# An antibody Fv against a KTSC domain-containing protein

The target is a KTSC domain-containing protein from a Bacillota bacterium.

Target sequence: MNVMYSVEDFFVRIRQDAGKLKVTVWNSVGDKVVSDYVSAASLDKVWNNISKASSEAVVESIKERMK

Starting Fv, numbered sequentially along each chain: VH: QVQLQQSGAELVRPGTSVKVSCKASGYSVNSKFYEWIKQRPGQGLEWIGVINLNKEMRNYNEKFRVKATLTADKSSSTAYMQLSSLTSDDSAVYFCARDRLKYWGQGTLVTVSA VL: DIVMTQAAPSVPVTPGESVSISCRSSKSLLLSKNNNSLFWFLQRPGQSPQVLIYRASTRASGVPDRFSGSGSGTAFTLRISRVEAEDVGVYYCMQDYQFPRTFGSGTRLEIK

Predicted starting complex, target first:
């Protein structure tokens, strides 16, 4: 998987890397606010950190694309 | 409330380049992503790409990666698109848009004529 | 790239009647729960496109409630009730799911 898209005022990139997904999120002014690995087994605290740095809509968009 | 003013119509010869501008006014001065869209006469819409004024982040439709170069000037809130090696297929109206295509400029007609 | 299909190139309508315009995508546009990444635009003659609907069913500011959007996944519909002369133009769907953004070929609304 290698996709880029926008959610609210964020840009999101998801890239396959070594059996995990690398997620990068930029805010409206171009700052990288998320740079993390996720998988179906990721703990809630990982998703909560991404949500705090961006939004719940960003987290939902990533999870939807993992299905 | 965002107003997008594009540069005026261009009549140019094949093999040359042209640069279209898109200036934002009237609302937030924060950097936003600007998007560019092509519409040939009587035809549909094609997305060219996106640029962030603040950091010059760019993403292109692969169809336009060689044809178009997106740049920006944060201090004047102006985005630019340069089209190179012009052919008749490049004759179109080019729109800029902002805020996920909620705000559109008036369009710039580019006519490539021998 | 996600292919957007508007099967009808034009739709004739009598003023005061209702019309529906269809759009299909080659891939599900579901971005998050109850949130589909689909826009509808109107381009009136000689004008820039104007957003009517985003997220498949949310009207943009200032858009009359006689415009409504529905559908999910890969199939979407724009409904225009009580069509007025000012509604003449070309209607485009667009996916906002991933780059490059892609548009349908457009459906021209024609007053009979």
């Amino acid at each position: 998987m290698n996709v880029m898209y926008s959610v609210e005022d964020f840009f999101v990139r998801i890239r396959q890397d070594a059996g995990k997904l690398k997620v990068t999120v930029w805010n409206s002014v171009g700052d990288k606010v998320v740079s993390d690995y996720v998988s179906a087994a990721s703990l809630d605290k990982v998703w909560n950190n991404i949500s705090k740095a961006s939004s719940e809509a960003v987290v939902e968009s990533i999870k939807e694309r993992m299905k | 409330q965002v107003q997008l003013q594009q540069s005026g119509a261009e009549l140019v010869r094949p093999g040359t380049s042209v640069k279209v501008s898109c200036k934002a006014s009237g609302y937030s001065v924060n950097s936003k992503f600007y998007e560019w869209i092509k519409q040939r006469p009587g035809q549909g819409l094609e997305w060219i790409g996106v640029i962030n004024l603040n950091k010059e982040m760019r993403n292109y439709n692969e169809k336009f990666r060689v044809k178009a170069t997106l740049t920006a000037d944060k201090s004047s809130s102006t985005a630019y698109m340069q089209l190179s090696s012009l052919t008749s297929d490049d004759s179109a109206v080019y729109f800029c848009a902002r805020d996920r295509l909620k705000y559109w400029g008036q369009g710039t007609l580019v006519t490539v004529s021998a | 790239d996600i292919v957007m299909t508007q099967a009808a190139p034009s739709v004739p309508v009598t003023p005061g009647e209702s019309v529906s315009i269809s759009c299909r995508s080659s891939k599900s546009l579901l971005l998050s729960k109850n949130n589909n990444s689909l826009f509808w635009f109107l381009q009136r003659p000689g004008q820039s496109p104007q957003v009517l609907i985003y997220r498949a069913s949310t009207r943009a500011s200032g858009v009359p409630d006689r415009f409504s959007g529905s559908g999910s996944g890969t199939a979407f519909t724009l409904r225009i009730s009580r069509v007025e002369a000012e509604d003449v133009g070309v209607y485009y769907c667009m996916q906002d799911y991933q780059f490059p953004r892609t548009f349908g070929s457009g459906t021209r609304l024609e007053i009979k």

Every structure here is computed, and every statement about binding rests on a prediction for the interface rather than a measurement.

## The heavy-chain CDR2 loop

The first mutant combines heavy-chain p.Asn52Asp and p.Lys55Tyr, and predicted affinity falls sharply. In the starting design, Asn52 skirts the target's Asn27–Gly30 loop, while Lys55 rests against Gly30 and forms a salt bridge with Asp31. The mutant cannot be placed reliably. Removing a positive charge and adding a negative one near an aspartate is a plausible cause.

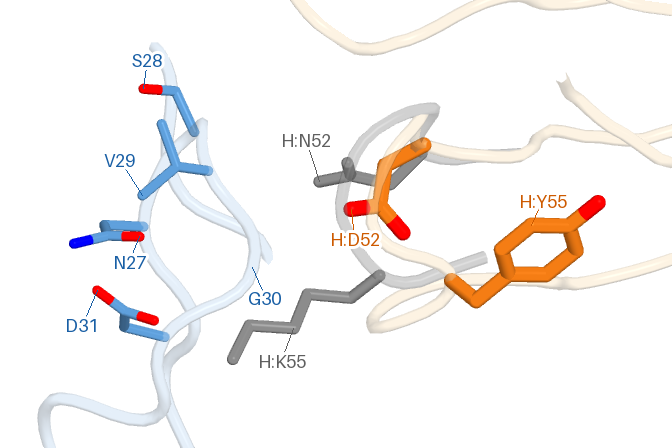
Heavy-chain p.Lys55Tyr and p.Asn52Asp are laid onto the earlier pose beside target Asn27–Asp31, with old side chains gray, new ones orange and target residues blue. Dashes in these pictures mark polar contacts in a single prediction; a bond that most other predictions lack is treated as absent in the text.

With heavy-chain p.Met57Ile and p.Asn59Met, predicted affinity holds about level. Ile57 keeps the methionine's contact with target Trp26 and also reaches Phe11, while Met59 settles against target Met4, which the asparagine only brushed. These hydrophobic partners suit the new side chains, but the extra contact brings no advantage, and the starting design stays.

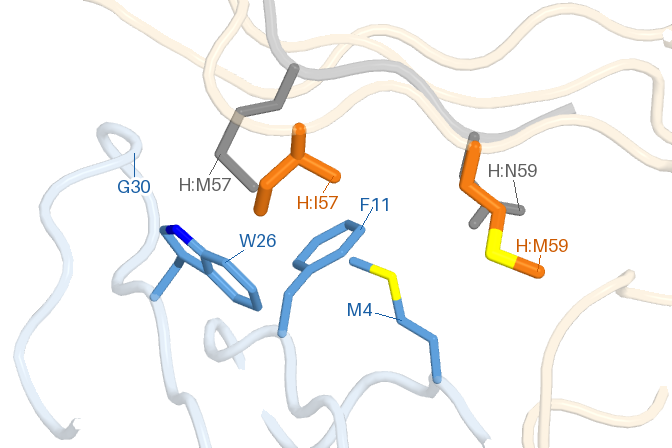
Heavy-chain p.Met57Ile and p.Asn59Met are shown with target Met4, Phe11, Trp26 and Gly30.

## Around target Phe11 and the C-terminal helix

Heavy-chain p.Phe33Met, together with light-chain p.Asp96Ser and p.Tyr97Glu, underperforms badly in silico. Phe33 lay against target Phe11 and Ser28, and Asp96 grazed Ser6. Tyr97 leaned on target Arg65 and hydrogen-bonded to it through the backbone. No dependable pose emerges. Losing both aromatic rings may cost more than a glutamate near Arg65 could repay.

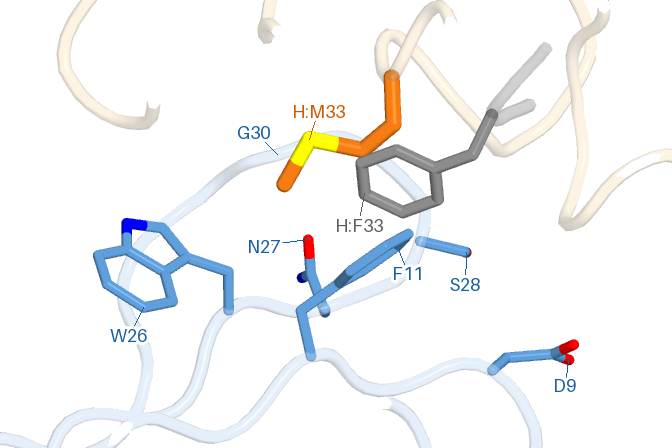
Heavy-chain p.Phe33Met is shown with target residues including Phe11, Trp26 and Ser28.

Pairing heavy-chain p.Lys55Arg with light-chain p.Ser32Ala leaves predicted affinity essentially unchanged. Arg55 holds no lasting contact, so the salt bridge to target Asp31 goes, and Ala32 lacks the hydroxyl that bonded to Glu60. Light-chain Asp96 gains a hydrogen bond to target Ser6, perhaps compensating. Neither lost bond looks indispensable, which suggests the first mutant suffered from more than a broken salt bridge. The swaps are not kept.

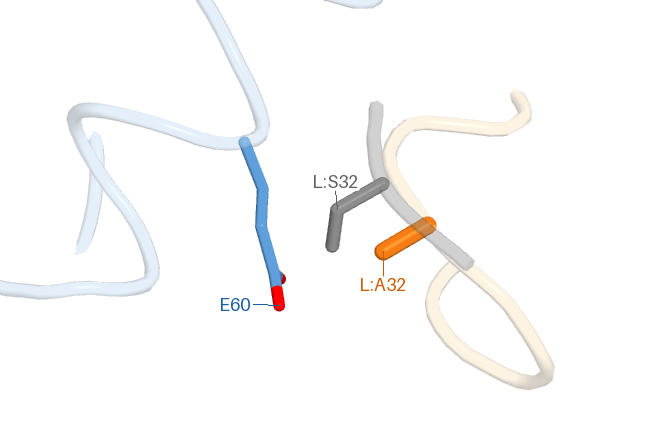
Light-chain p.Ser32Ala is shown beside target Glu60.

## The light-chain CDR3 loop and its neighbors

Predicted affinity drops steeply with light-chain p.Tyr97Lys and p.Phe99Val. Phe99 made a main-chain hydrogen bond with target Met4 and set its ring against Met4 and Phe11. The mutant's position is unresolved, but valine may be too short to span those side chains, and Lys97 would bring a like charge toward target Arg65.

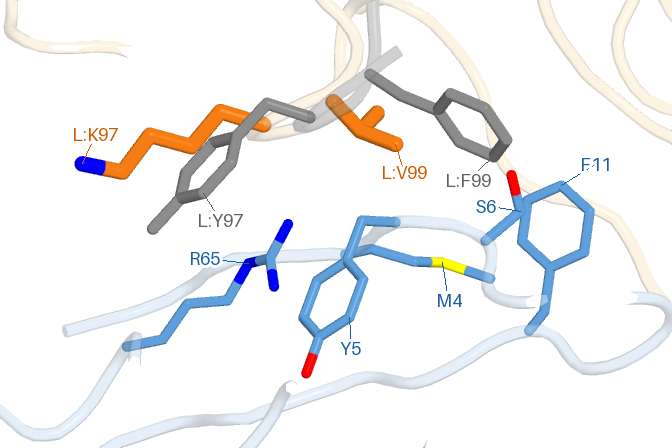
Light-chain p.Phe99Val and p.Tyr97Lys are shown with target Met4, Tyr5, Ser6, Phe11 and Arg65.

The mutant carrying light-chain p.Asp96Tyr and p.Tyr97Phe underperforms in silico. It has no trustworthy pose to inspect. Phenylalanine preserves the ring that met target Arg65, so I suspect the bulky tyrosine replacing a small aspartate near Ser6, although the missing hydroxyl at 97 could also matter.

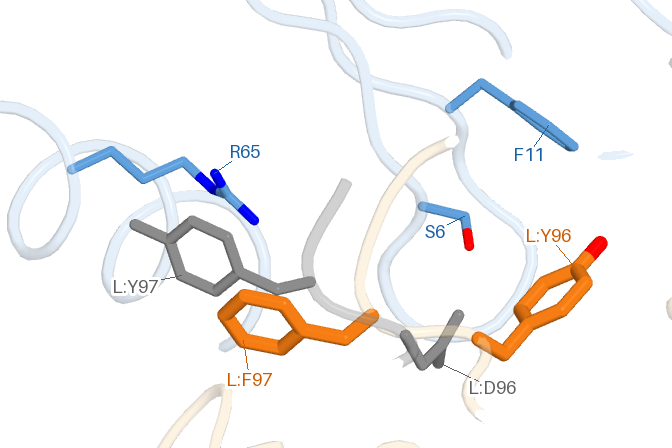
Light-chain p.Tyr97Phe and p.Asp96Tyr are shown with target Ser6, Phe11 and Arg65.

When heavy-chain p.Asn54Lys joins light-chain p.Ser32Asp and p.Arg101Tyr, predicted affinity falls. All three original residues made hydrogen bonds with the target: Asn54 to the Val29 backbone, Ser32 to Glu60 and Arg101 to Ser6. The new arrangement is uncertain. Besides disturbing those bonds, the swaps would put an aspartate beside Glu60, where repulsion is likely.

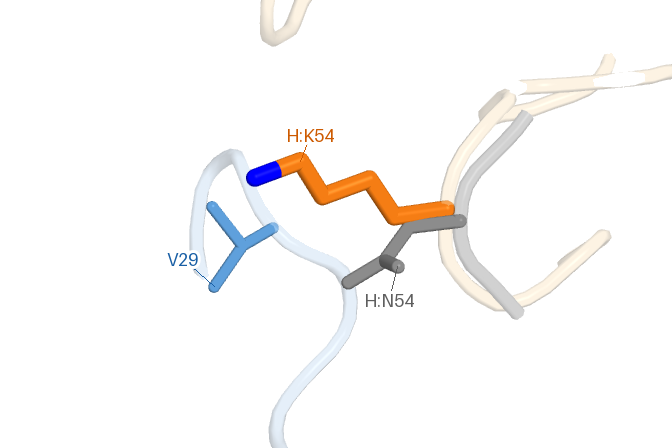
Heavy-chain p.Asn54Lys is shown beside target Val29.

Heavy-chain p.Asn54His with light-chain p.Phe99Ser also lowers predicted affinity. The model finds no settled placement. Histidine may not reproduce the asparagine's bond to the target Val29 backbone, and serine offers little to cover Met4 and Phe11. Either could account for the loss.

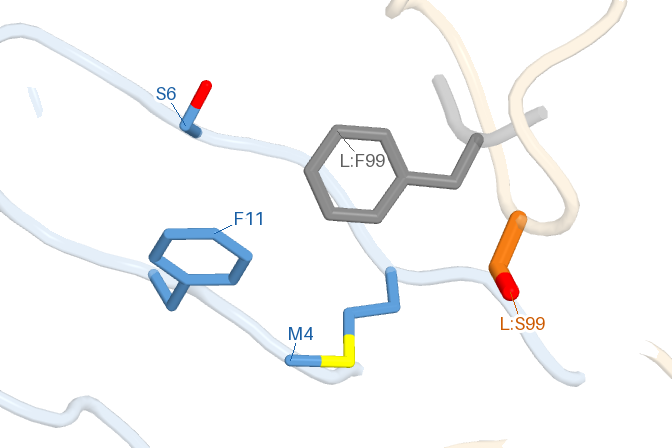
Light-chain p.Phe99Ser is shown with target Met4, Ser6 and Phe11.

## The target's Asn27–Asp31 loop and the Met4 strand

A mutant with heavy-chain p.Lys32Arg and p.Val50Thr plus light-chain p.Arg101Lys underperforms the starting design in silico. Lys32 only skimmed target Ser28, Val50 sat against Phe11, and Arg101 bonded to Ser6. The swaps look conservative, yet the pose becomes unreliable. Threonine would put a hydroxyl against an aromatic ring, and lysine may not match arginine's reach or bonding geometry.

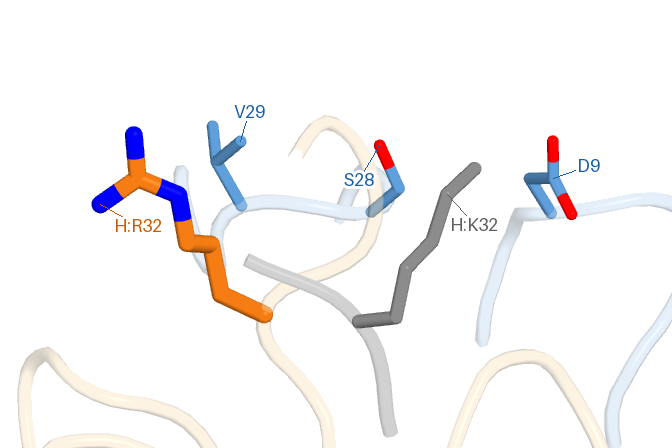
Heavy-chain p.Lys32Arg is shown with target Asp9, Ser28 and Val29.

Heavy-chain p.Lys32Glu and light-chain p.Phe99Leu together raise predicted affinity greatly. Where lysine hardly met the target, Glu32 makes a main-chain hydrogen bond with Ser28 and lies against Val29. Heavy-chain Asn52 and Asn54 close in on target Gly30, with Asn54 bonding to its backbone. Leu99 retains the phenylalanine's contacts with Met4 and Phe11, including the main-chain bond, while light-chain Ser32 lets go of Glu60.

The new bond at heavy-chain 32 does not use the carboxylate, so I read this as better seating against the target loop, to which either swap could contribute. This becomes the best design so far.

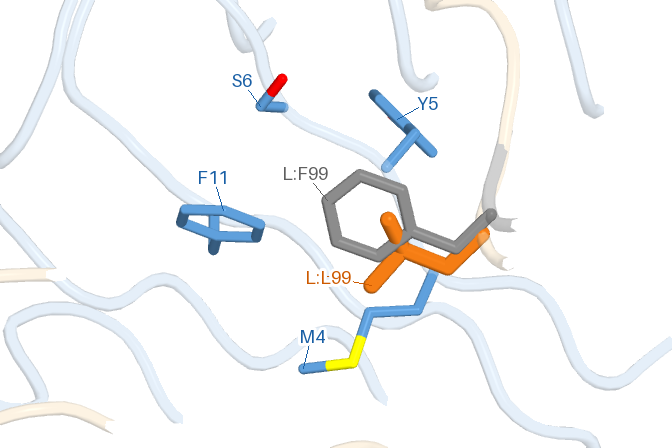
Light-chain p.Phe99Leu is shown with target Met4, Tyr5, Ser6 and Phe11.

On that new background, heavy-chain p.Asn52Thr and p.Asn59Ile bring predicted affinity down. Thr52 still meets target Gly30 and Ile59 still meets Met4, as the asparagines did. The losses lie elsewhere in the heavy chain: Met57 leaves target Met4, and Arg100 loses its contact and hydrogen bond with Ser6. The two β-branched side chains may shift how the loops sit.

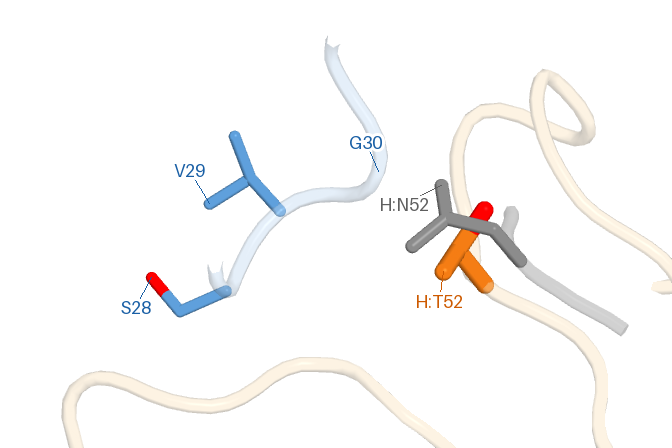
Heavy-chain p.Asn52Thr is shown with target Ser28, Val29 and Gly30.

The mutant with heavy-chain p.Asn30Thr and p.Glu56Arg outperforms the best design so far in silico. Thr30 keeps the backbone hydrogen bond that asparagine made to target Ser28. Glu56 had only glancing contact with Trp26 and Gly30, whereas Arg56 forms a salt bridge with Asp31. Reversing the charge near that aspartate is the likelier explanation, though it is not tested alone. Both swaps carry forward.

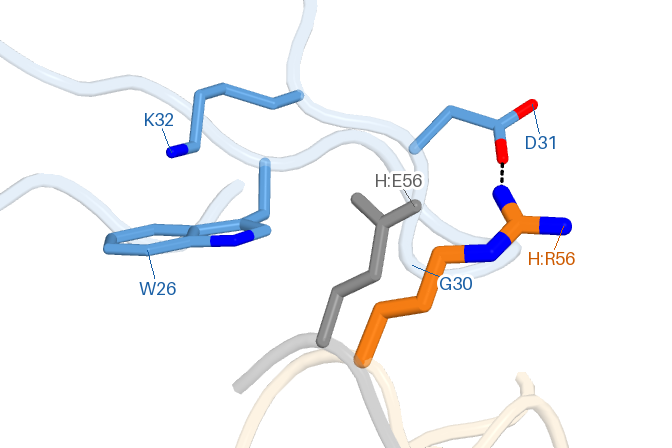
Heavy-chain p.Glu56Arg is shown with target Trp26, Gly30, Asp31 and Lys32.

## The Met4, Phe11 and Trp26 patch

Combining heavy-chain p.Asn59Gln with light-chain p.Leu31Ile and p.Leu99Phe produces a large fall in predicted affinity. Gln59 stays on target Met4, and Ile31, like the leucine, only brushes the helix around Glu64 and Arg65. The restored Phe99 keeps Leu99's contacts and adds Tyr5. Heavy-chain Phe33 and Arg100 even gain contact with target Gly30 and Glu8, respectively. These contacts do not explain the fall, though the result is consistent with leucine fitting position 99 better.

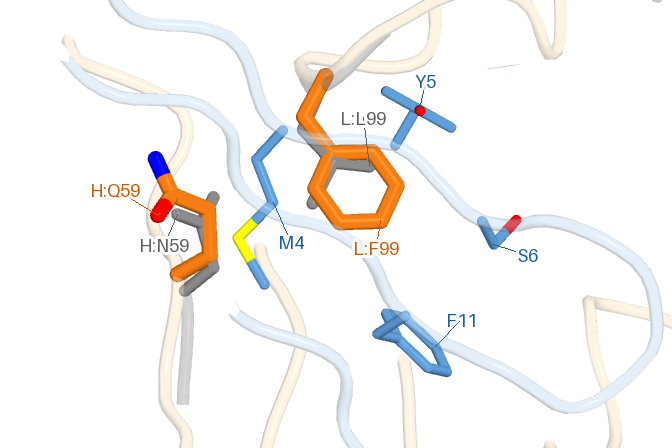
Light-chain p.Leu99Phe and heavy-chain p.Asn59Gln are shown with target Met4, Tyr5, Ser6 and Phe11.

Heavy-chain p.Met57Phe with light-chain p.Leu99Ser underperforms by a wide margin in silico. Phe57 touches target Met4, Phe11 and Trp26, just as methionine did. Ser99 keeps the main-chain bond and contact with Met4 but no longer reaches Phe11. Light-chain Gln98 loses target Val3 and Arg101 loses its bond to Ser6, while light-chain Leu31 picks up Tyr5, Val7 and Ser61. The backbone bond at 99 seems insufficient without a hydrophobic side chain behind it.

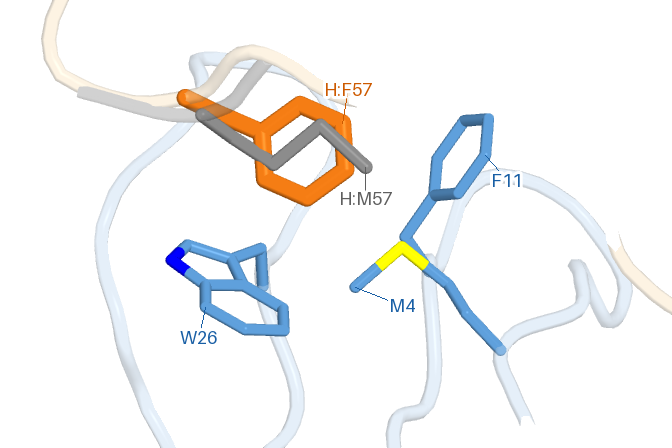
Heavy-chain p.Met57Phe is shown with target Met4, Phe11 and Trp26.

Predicted affinity plunges with heavy-chain p.Arg100Ile and light-chain p.Tyr97Gln and p.Leu99Gly. Arg100 was hydrogen-bonding to target Ser6 and the Glu8 backbone, which an isoleucine side chain cannot do. The other swaps remove the ring against Arg65 and the side chain against Met4 and Phe11. No credible pose remains, and the blame cannot be divided.

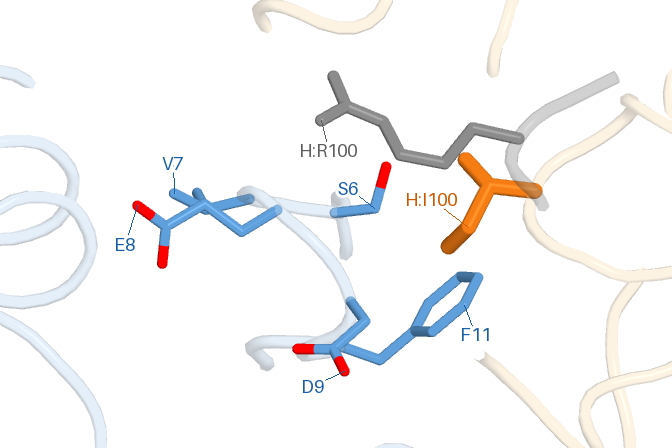
Heavy-chain p.Arg100Ile is shown with target Ser6–Asp9 and Phe11.

## The CDR1 loops

Heavy-chain p.Phe33Tyr and light-chain p.Leu30Arg perform about as well in silico as the best design so far. Tyr33 preserves the ring's contacts with target Phe11 and Ser28 and adds a hydrogen bond to the Asn27 backbone. Arg30 just reaches target Glu64, where leucine had no stable contact. The new bond may only repay the cost of taking a hydroxyl out of water. Neither swap is retained from this mutant.

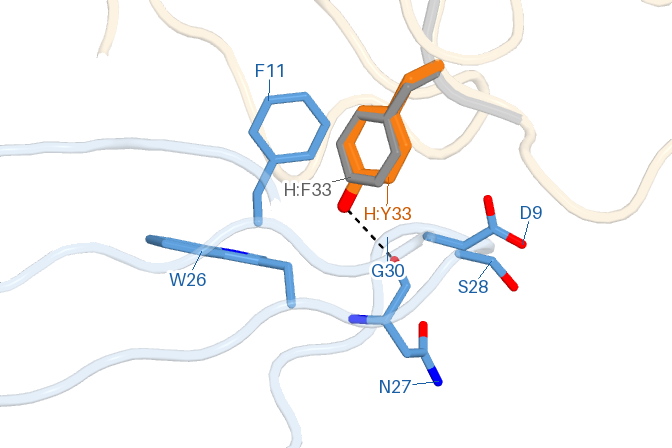
Heavy-chain p.Phe33Tyr is shown with target residues including Phe11, Asn27 and Ser28.

With heavy-chain p.Phe33Lys and light-chain p.Leu99Ala and p.Arg101Leu, predicted affinity falls a long way. Phe33 and Leu99 both contacted target Phe11, and Arg101 bonded to Ser6. The complex cannot be modelled with any assurance. A charged side chain and a methyl group are probably poor partners for Phe11, and leucine cannot replace the arginine's bond.

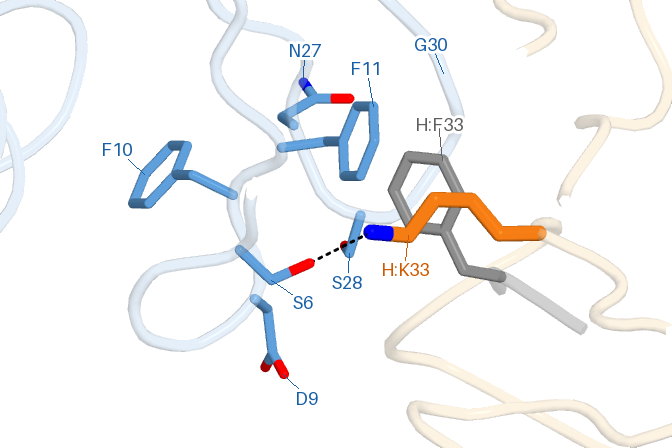
Heavy-chain p.Phe33Lys is shown with target residues including Asp9, Phe11 and Ser28.

Heavy-chain p.Phe33Tyr and p.Asn52Ala, joined by light-chain p.Asn34Arg, raise predicted affinity. Tyr33 keeps target Phe11 and Ser28, bonds to the Asn27 backbone again, and now reaches Gly30. Ala52 gives up the asparagine's bond to the Ser28 backbone and only grazes Val29 and Gly30. Like the asparagine before it, Arg34 makes no consistent contact. Elsewhere, heavy-chain Asn54 gains a hydrogen bond to target Asp31, and light-chain Lys33 forms a salt bridge with Glu60.

Tyrosine brought no gain in its earlier pairing, so the combination probably matters, perhaps because alanine leaves room for the ring and the target loop to settle. All three swaps are kept.

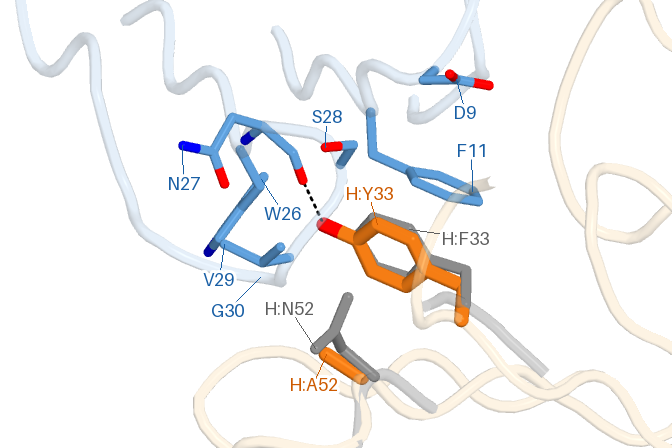
Heavy-chain p.Phe33Tyr and p.Asn52Ala are shown with target Phe11 and Trp26–Gly30.

## The whole interface

That mutant is the best design overall, far outperforming the start in silico, and its interface is predicted with confidence. It carries heavy-chain p.Asn30Thr, p.Lys32Glu, p.Phe33Tyr, p.Asn52Ala and p.Glu56Arg, and light-chain p.Asn34Arg and p.Phe99Leu.

Final sequence: VH: QVQLQQSGAELVRPGTSVKVSCKASGYSVTSEYYEWIKQRPGQGLEWIGVIALNKRMRNYNEKFRVKATLTADKSSSTAYMQLSSLTSDDSAVYFCARDRLKYWGQGTLVTVSA VL: DIVMTQAAPSVPVTPGESVSISCRSSKSLLLSKRNNSLFWFLQRPGQSPQVLIYRASTRASGVPDRFSGSGSGTAFTLRISRVEAEDVGVYYCMQDYQLPRTFGSGTRLEIK

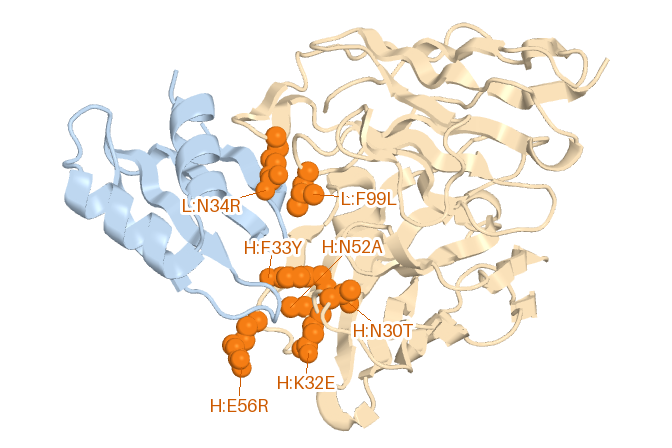
The final complex is shown with the target pale blue, the binder pale orange and side chains that differ from the start as orange spheres.

Since every mutant combines swaps, the preferences at single positions are inferences. The predictions favor hydrophobic cover for target Met4, Phe11 and Trp26, supplied by an aromatic ring at heavy-chain 33, valine at heavy-chain 50, methionine or possibly isoleucine at heavy-chain 57, and leucine at light-chain 99, whose backbone also pairs with Met4.

Along the target's Asn27–Asp31 loop, they favor backbone hydrogen bonds from heavy-chain Glu32, Tyr33 and Asn54, a small residue at 52 alongside Tyr33, and arginine at 56 facing Asp31. Target Ser6 and the Glu8 backbone suit polar partners, namely light-chain Asp96 and Arg101 and heavy-chain Arg100. On the target helix, light-chain Tyr97 holds Arg65 and light-chain Lys33 complements Glu60.

The predictions argue against shrinking light-chain 99 below leucine, removing the ring at heavy-chain 33, replacing light-chain Tyr97, light-chain Arg101 or heavy-chain Asn54, and placing acids near target Asp31 or Glu60. They also give no reason to add contact for its own sake, since some mutants touch more of the target with no rise in predicted affinity.